The target was a cupin domain-containing protein from Marinomonas.

Target sequence: MIKIEEPTVLQLEEVKAWEIWEKEPITYSHYYDKNESFYFLQGVAEIELKDGDTYTVKAGDFVTISAGSQTTWVIKETVRKHFLFF

Starting minibinder sequence: NESEERFERAYRLIRNKLRIVVRVLRIARREGLNLREIWRRFVRILRSQIRRREGRIVPSDAQRRRVTRLFVRAARRAGVPVRDGYIFAYDLFS

Predicted structure:
């Protein structure tokens, strides 16, 4: 399960306490053994789920991916994001 | 000594993150959200960050009081119950 939303005012402040991750364009697979929430500061990625559904994430999006998800990330433009696994 | 240096680095990290938590708590208070859940989430993040950077810290009584003062001041600045500042300062190193 993946949820893409515009962040609330609260979420925008909360993410400032999270770690930062940056990655240049690449394609990789990732299995989620924990939930991840993240906020894109910069970049564009496509996230494909095991069932074939594909989601585009861009700067300004707040995203939550549930534990148990098998994903393939296609980073199209260098990503900079706040992230938290939980 | 090395133990004191590790604590001082953790103390600065805590102080810096508490500025963020004041802003979050102010928003959560105005929106009627669960303030203790906000505190709990931040303590979890702080604990994880401290452990990763400095390992396990067992603070002295004086060091615990210094951290408690930071949390209580953050609670006051946010306009939220100072009792929770005491609770979550204790929780951080539990």
């Amino acid at each position: 399960m993946i949820k893409i939303e515009e962040p609330t005012v609260l979420q925008l402040e909360e993410v400032k306490a999270w770690e930062i991750w940056e990655k240049e364009p690449i394609t990789y697979s990732h299995y989620y053994d924990k939930n991840e929430s993240f906020y894109f500061l910069q970049g564009v990625a496509e996230i494909e789920l095991k069932d074939g559904d594909t989601y585009t994430v861009k700067a300004g999006d707040f995203v939550t991916i549930s534990a148990g998800s098998q994903t393939t990330w296609v980073i199209k433009e260098t990503v900079r994001k706040h992230f938290l696994f939980f | 000594n090395e133990s004191e240096e590790r604590f001082e680095r953790a103390y600065r990290l805590i102080r810096n993150k508490l500025r963020i938590v004041v802003r979050v708590l102010r928003i959560a208070r105005r929106e009627g959200l669960n303030l203790r859940e906000i505190w709990r989430r931040f303590v979890r993040i702080l604990r994880s960050q401290i452990r990763r950077r400095e390992g396990r810290i067992v603070p002295s009584d004086a060091q615990r009081r210094r951290v408690t003062r930071l949390f209580v001041r953050a609670a006051r600045r946010a306009g939220v119950p100072v009792r929770d500042g005491y609770i979550f300062a204790y929780d951080l190193f539990s």

All structures were predicted, and every binding outcome was inferred from them rather than measured.

## Trial 1: positions 17 and 52

The starting binder, the first baseline, received two mutations: lysine 17 to arginine and arginine 52 to asparagine. Lys17, in helix 1, lay against target Ala17 and hydrogen-bonded to its backbone; Arg52, in helix 2, formed a salt bridge with target Glu19. After these mutations, the binder was predicted to hold the target more tightly, and it became the baseline. Arg17 kept both interactions, whereas Asn52 made no stable contact. That salt bridge seemed dispensable, but the contacts did not explain the gain.

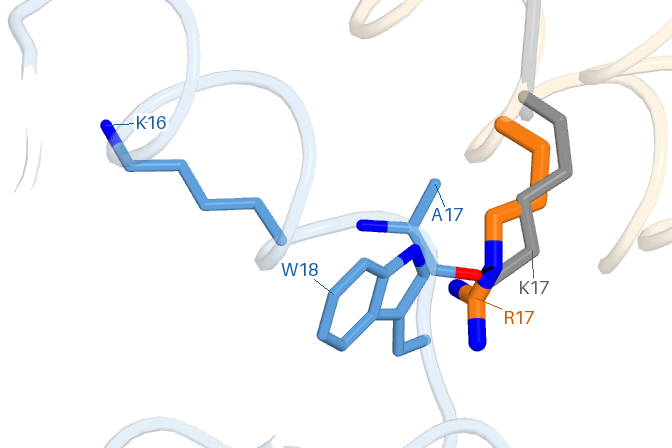
Lysine 17 to arginine near target Lys16, Ala17 and Trp18, with the old side chain gray, the new one orange and target residues blue. In every panel, a dashed line is a polar contact in that particular model; a bond that most other predictions lack is treated as absent in the text.

## Trial 2: positions 17 and 23

Helix 1 was mutated from arginine 17 to isoleucine, beside target Ala17, and from arginine 23 to lysine. Arg23 had paired with target Glu13 while close to the target's positive Lys16. For this variant, the interface was predicted to bind better, and both mutations were carried forward. Ile17 met target Ala17 without the hydrogen bond, Lys23 only grazed target Glu13, and binder Phe42 gained contact with target Glu14. A nonpolar match to alanine or reduced charge repulsion may have helped.

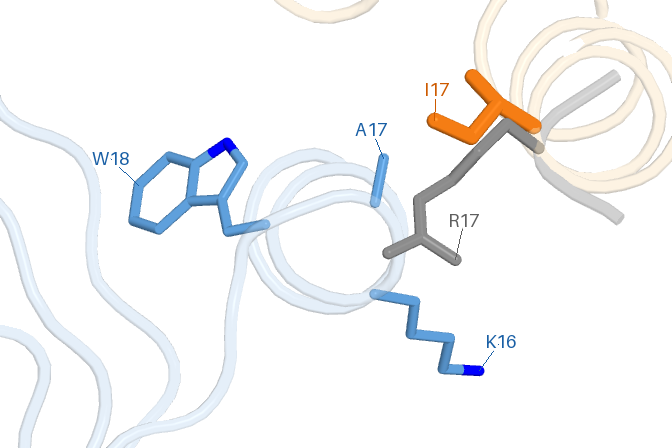
Arginine 17 to isoleucine near target Lys16, Ala17 and Trp18.

## Trial 3: positions 42 and 49

Helix 2 received phenylalanine 42 to asparagine and glutamine 49 to tyrosine. Phe42 had rested against target Glu14 and Ala17; Gln49 had hydrogen-bonded to the target's Ala17 backbone and touched its Glu19. For predicted binding, the pair was strongly detrimental. The binder shifted, with Asn42 brushing target Leu12 and Tyr49 meeting target Val9 and Leu10. Other contacts disappeared, including binder Arg53's salt bridge, suggesting that one or both original residues held the helix in place.

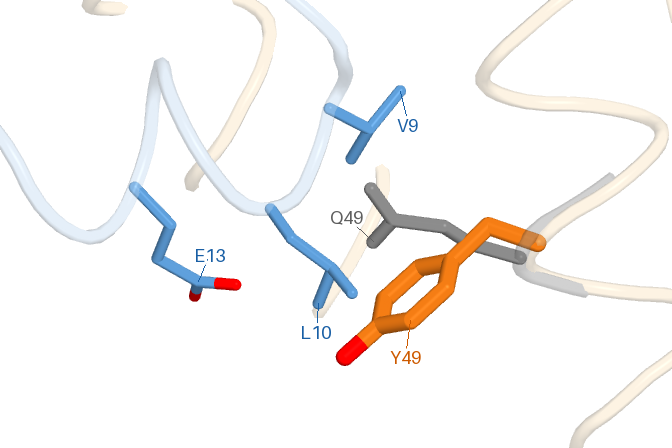
Glutamine 49 to tyrosine near target Val9, Leu10 and Glu13, with the old binder superposed on the new pose.

## Trial 4: positions 49 and 53

Glutamine 49 to asparagine shortened the residue bonded to target Ala17, while arginine 53 to tyrosine replaced a helix 2 salt bridge to target Glu19. The variant reduced predicted binding relative to the baseline. Both new residues made only marginal contact, probably because asparagine lacked the reach and tyrosine the charge.

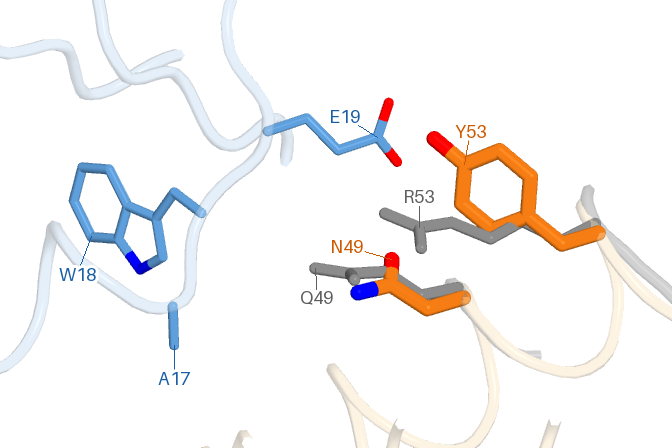
Glutamine 49 to asparagine and arginine 53 to tyrosine near target Ala17, Trp18 and Glu19.

## Trial 5: positions 42 and 45

Phenylalanine 42 to leucine removed the ring against target Glu14 and Ala17, and isoleucine 45 to alanine shortened the helix 2 residue touching target Leu84. Introduced into the baseline, they produced a large loss in computed binding. The binder could not be placed reliably, perhaps because too little nonpolar bulk remained.

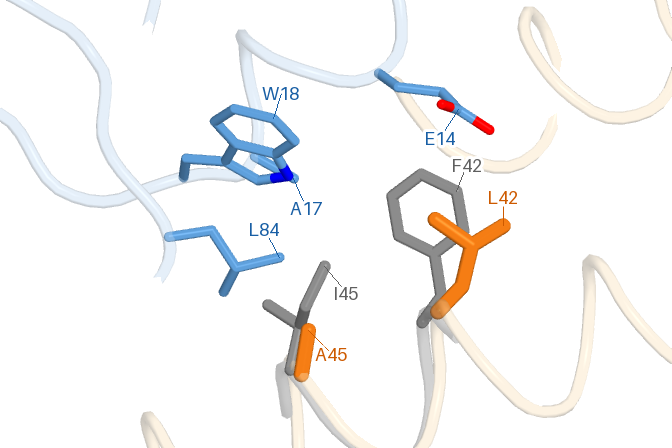
Isoleucine 45 to alanine and phenylalanine 42 to leucine, superposed on the baseline pose, near target Glu14, Ala17, Trp18 and Leu84.

## Trial 6: positions 42 and 53

Phenylalanine 42 to leucine was next combined with arginine 53 to lysine, opposite target Glu19. After these mutations, the binder was predicted to hold the target far more loosely than the baseline did. Lys53 preserved the salt bridge, but Leu42 scarcely reached target Glu14 and Ala17. The missing ring was thus the likelier cause, although it was not tested alone.

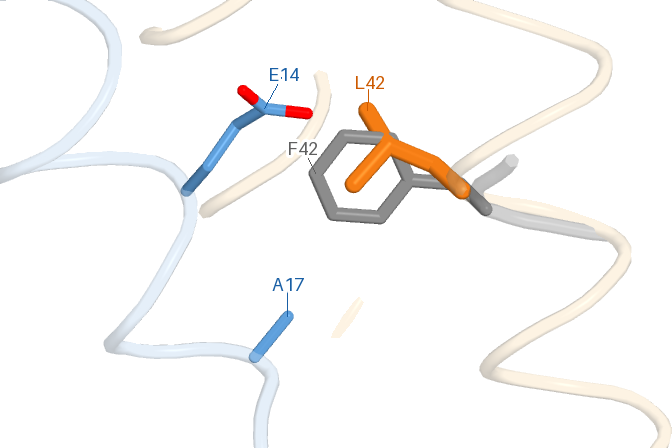
Phenylalanine 42 to leucine near target Glu14 and Ala17.

## Trial 7: positions 39 and 42

Helix 2 received tryptophan 39 to phenylalanine, at a site without stable target contact, and phenylalanine 42 to tyrosine, against target Glu14 and Ala17. For this variant, the modelled interface bound better, and it became the baseline. Tyr42 retained the ring's contacts and added a hydrogen bond to target Glu14. Binder Lys23 settled against target Glu13, while binder Val24 lost target Leu10. A hydroxyl suits a carboxylate partner and plausibly explained the gain, though Phe39 may have contributed indirectly.

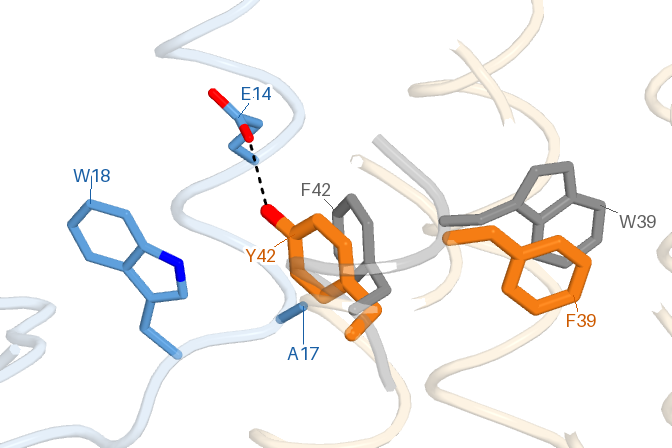
Phenylalanine 42 to tyrosine and tryptophan 39 to phenylalanine, with target Glu14, Ala17 and Trp18.

## Trial 8: positions 41 and 45

Arginine 41 to glycine replaced a helix 2 salt bridge to target Glu14, and isoleucine 45 to valine trimmed the residue against target Leu84. Their predicted effect was to reduce binding. Gly41 made no lasting contact, Val45 only skimmed target Ala17 and Leu84, and binder Tyr42's hydrogen bond moved to the target's Glu14 backbone. Lost charge, looser packing and glycine's flexibility could each have mattered.

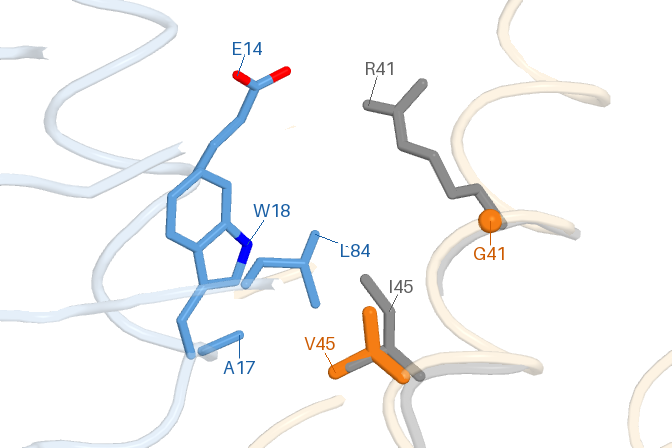
Isoleucine 45 to valine and arginine 41 to glycine near target Glu14, Ala17, Trp18 and Leu84.

## Trial 9: positions 31 and 33

Glutamate 31 to glycine, in helix 1, and leucine 33 to proline, in the following loop, altered residues that lightly touched target Leu10. For computed binding, they were strongly detrimental. Both light contacts vanished, and binder Tyr42's hydrogen bond again moved to the target backbone. Such modest changes hardly explained the loss; glycine and proline may have disturbed the turn between the helices.

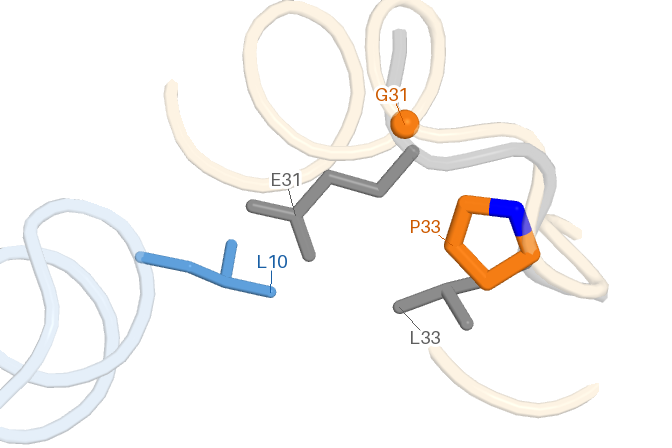
Glutamate 31 to glycine and leucine 33 to proline near target Leu10.

## Trial 10: positions 28 and 49

Alanine 28 to tyrosine enlarged a helix 1 residue grazing target Leu10, and glutamine 49 to asparagine shortened the partner of target Ala17. The variant greatly reduced predicted binding. Tyr28 met target Leu10 and hydrogen-bonded to target Glu14, and binder Asn52 bonded to target Glu19. However, Asn49 lacked the backbone hydrogen bond and binder Arg53 lost its salt bridge, losses that the new contacts apparently could not offset.

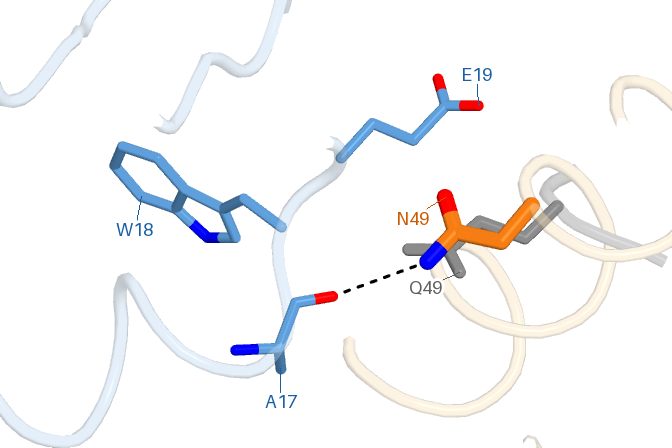
Glutamine 49 to asparagine near target Ala17, Trp18 and Glu19.

## Trial 11: positions 20 and 42

Isoleucine 20 to aspartate changed a helix 1 residue lying across target Glu13, Lys16 and Ala17; tyrosine 42 to valine replaced the ring bonded to target Glu14. Introduced into the baseline, they produced a large predicted loss in binding. No reliable complex emerged. Aspartate may have been repelled by the target's glutamates, and valine was probably too small.

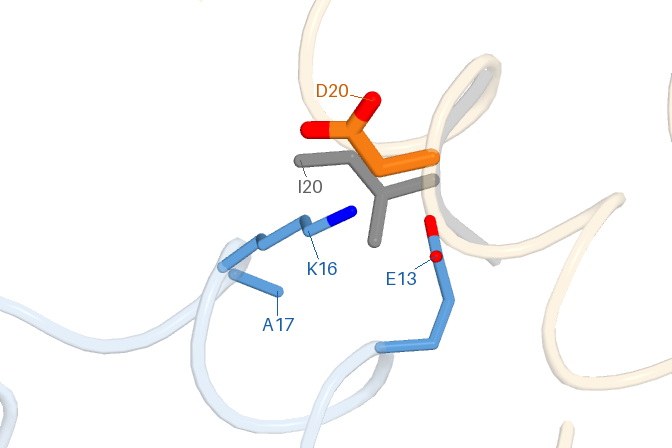
Isoleucine 20 to aspartate, superposed on the baseline pose, near target Glu13, Lys16 and Ala17.

## Trial 12: positions 24 and 27

Helix 1 received valine 24 to histidine and isoleucine 27 to asparagine. Val24 had contacted target Glu13 and Glu14, and Ile27 target Leu10 and Glu13. After these mutations, the binder was expected to hold the target far more loosely. Its placement became uncertain, suggesting that polar side chains suited this nonpolar helix face poorly.

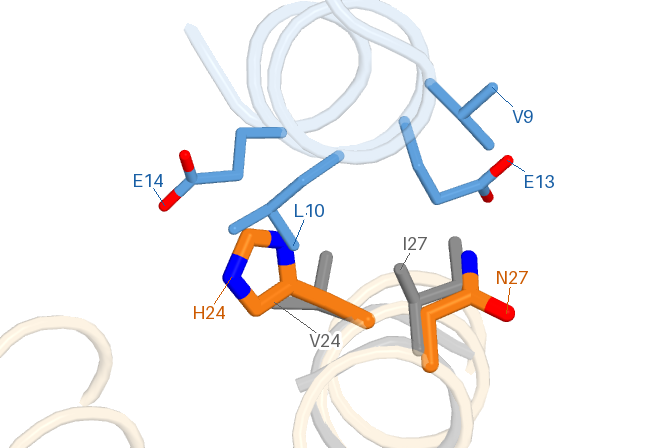
Valine 24 to histidine and isoleucine 27 to asparagine, superposed on the baseline pose, near target Val9, Leu10, Glu13 and Glu14.

## Trial 13: positions 24 and 42

Valine 24 to tyrosine and tyrosine 42 to arginine altered residues that both touched target Glu14. For this variant, the interface was predicted to bind far worse, and no dependable pose was found. Tyr24 may have crowded the interface, while Arg42, despite complementing glutamate in charge, offered no aromatic ring.

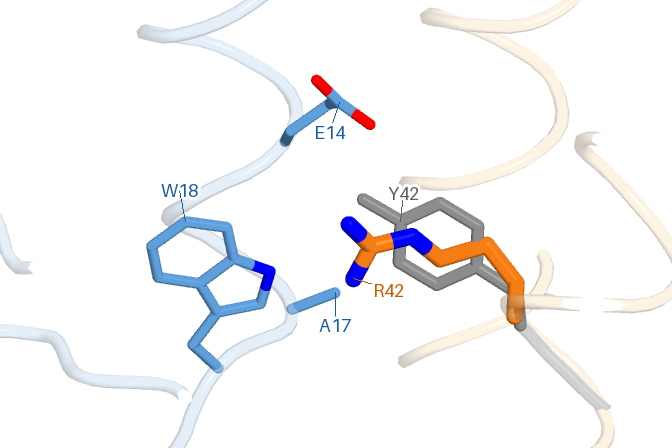
Tyrosine 42 to arginine, superposed on the baseline pose, near target Glu14, Ala17 and Trp18.

## Trial 14: positions 31 and 42

Glutamate 31 to leucine, at the edge of target Leu10, accompanied tyrosine 42 to histidine, against target Glu14 and Ala17. For predicted binding, the pair was roughly neutral, and the baseline was retained. Leu31 stayed peripheral. His42 touched and hydrogen-bonded to target Glu14 but lost target Ala17, while binder Ile45 gained target Trp18. Another hydrogen-bonding ring apparently could stand in for tyrosine.

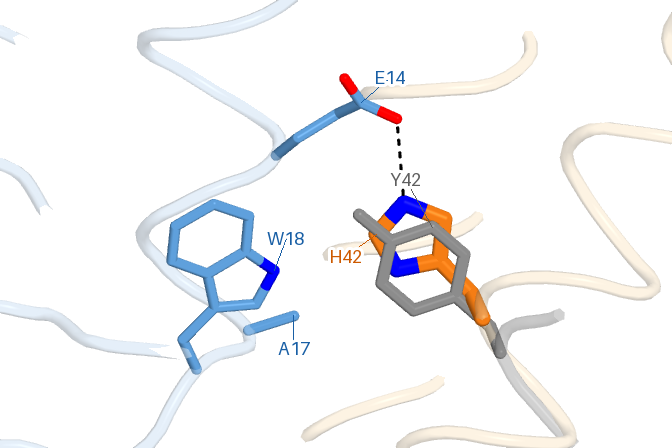
Tyrosine 42 to histidine near target Glu14, Ala17 and Trp18.

## Trial 15: positions 27 and 49

Isoleucine 27 to leucine, against target Leu10 and Glu13, was paired with glutamine 49 to asparagine, opposite target Ala17 and Glu19. The computed effect was a sharp reduction in binding. Leu27 kept those contacts and added target Val9, whereas Asn49 touched only target Glu19. As in the earlier Asn49 variants, the missing backbone hydrogen bond was a plausible cause.

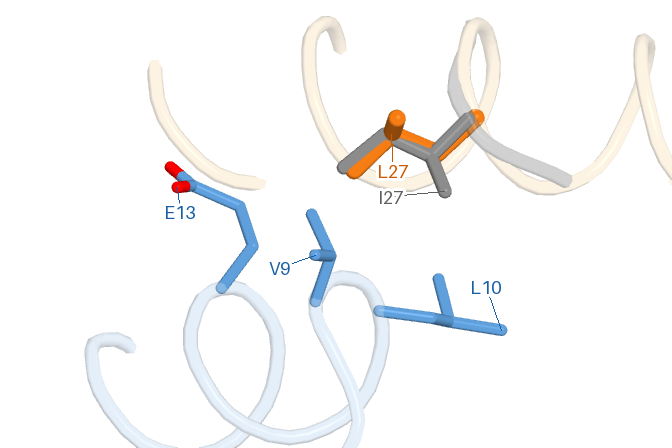
Isoleucine 27 to leucine near target Val9, Leu10 and Glu13.

## Trial 16: positions 20 and 42

Isoleucine 20 to tyrosine and tyrosine 42 to arginine replaced residues that both rested on target Ala17. Introduced into the baseline, they produced a large loss in modelled binding. No trustworthy arrangement resulted, possibly because Tyr20 was too bulky or because position 42 again lacked a ring.

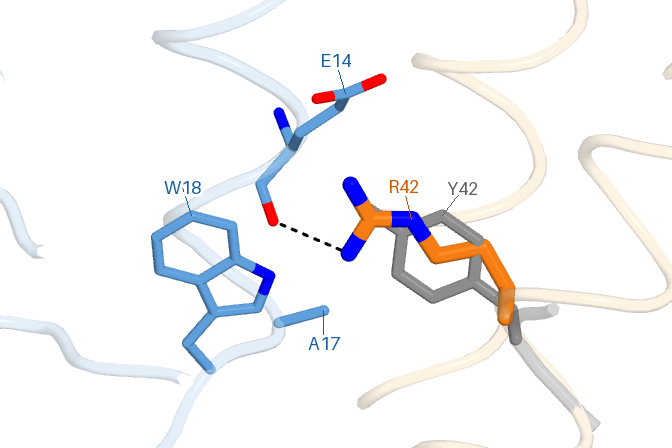
Tyrosine 42 to arginine near target Glu14, Ala17 and Trp18.

## Trial 17: positions 41 and 42

Arginine 41 to serine and tyrosine 42 to isoleucine replaced the salt bridge and hydrogen bond partners of target Glu14. After these mutations, the binder was predicted to hold the target far more loosely. Its position was unresolved, perhaps because short serine and nonpolar isoleucine could not engage that glutamate.

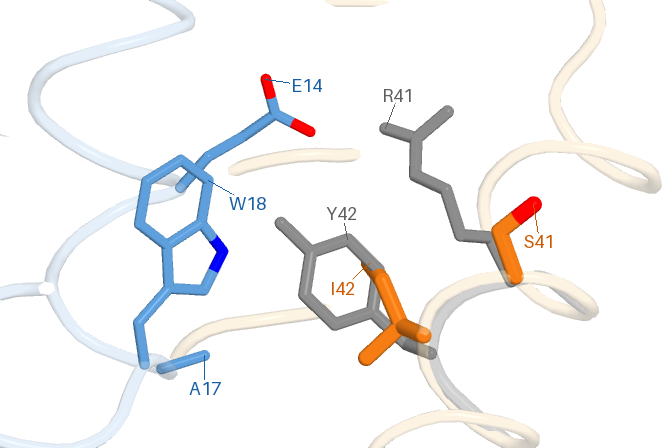
Tyrosine 42 to isoleucine and arginine 41 to serine, superposed on the baseline pose, near target Glu14, Ala17 and Trp18.

## The resulting design

The best design came from trial 7 and was predicted to bind far better than the start, from which it differed by Ile17, Lys23, Phe39, Tyr42 and Asn52.

Final sequence: NESEERFERAYRLIRNILRIVVKVLRIARREGLNLREIFRRYVRILRSQIRNREGRIVPSDAQRRRVTRLFVRAARRAGVPVRDGYIFAYDLFS

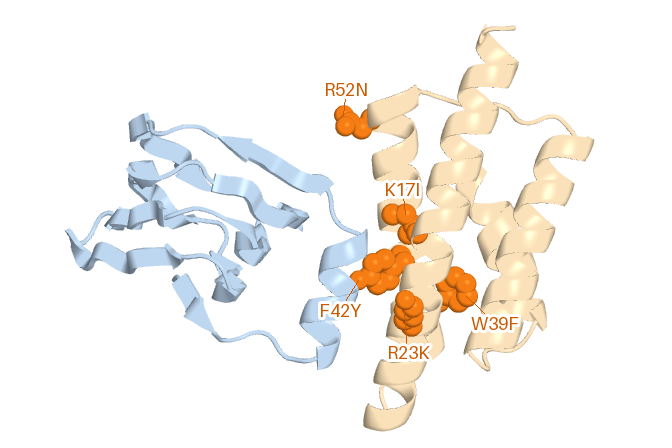
The final complex, with the target pale blue, the binder pale orange and side chains differing from the start as orange spheres.

Because mutations came in pairs, preferences at single positions remained inferences. On binder helix 1, the predictions favored aliphatic residues at 17, 20, 24 and 27, covering the target surface from Leu10 to Ala17, with lysine at 23. On helix 2, they favored a hydrogen-bonding aromatic ring at 42, tyrosine or possibly histidine, and arginine at 41, both engaging target Glu14. They also favored isoleucine at 45 against target Leu84, glutamine at 49 to reach the target's Ala17 backbone, and a positive charge at 53 for target Glu19. They disfavored binders with nonaromatic residues at 42, shorter side chains at 41, 45 or 49, polar or bulky replacements on the aliphatic face, or glycine and proline introduced around the turn between the helices.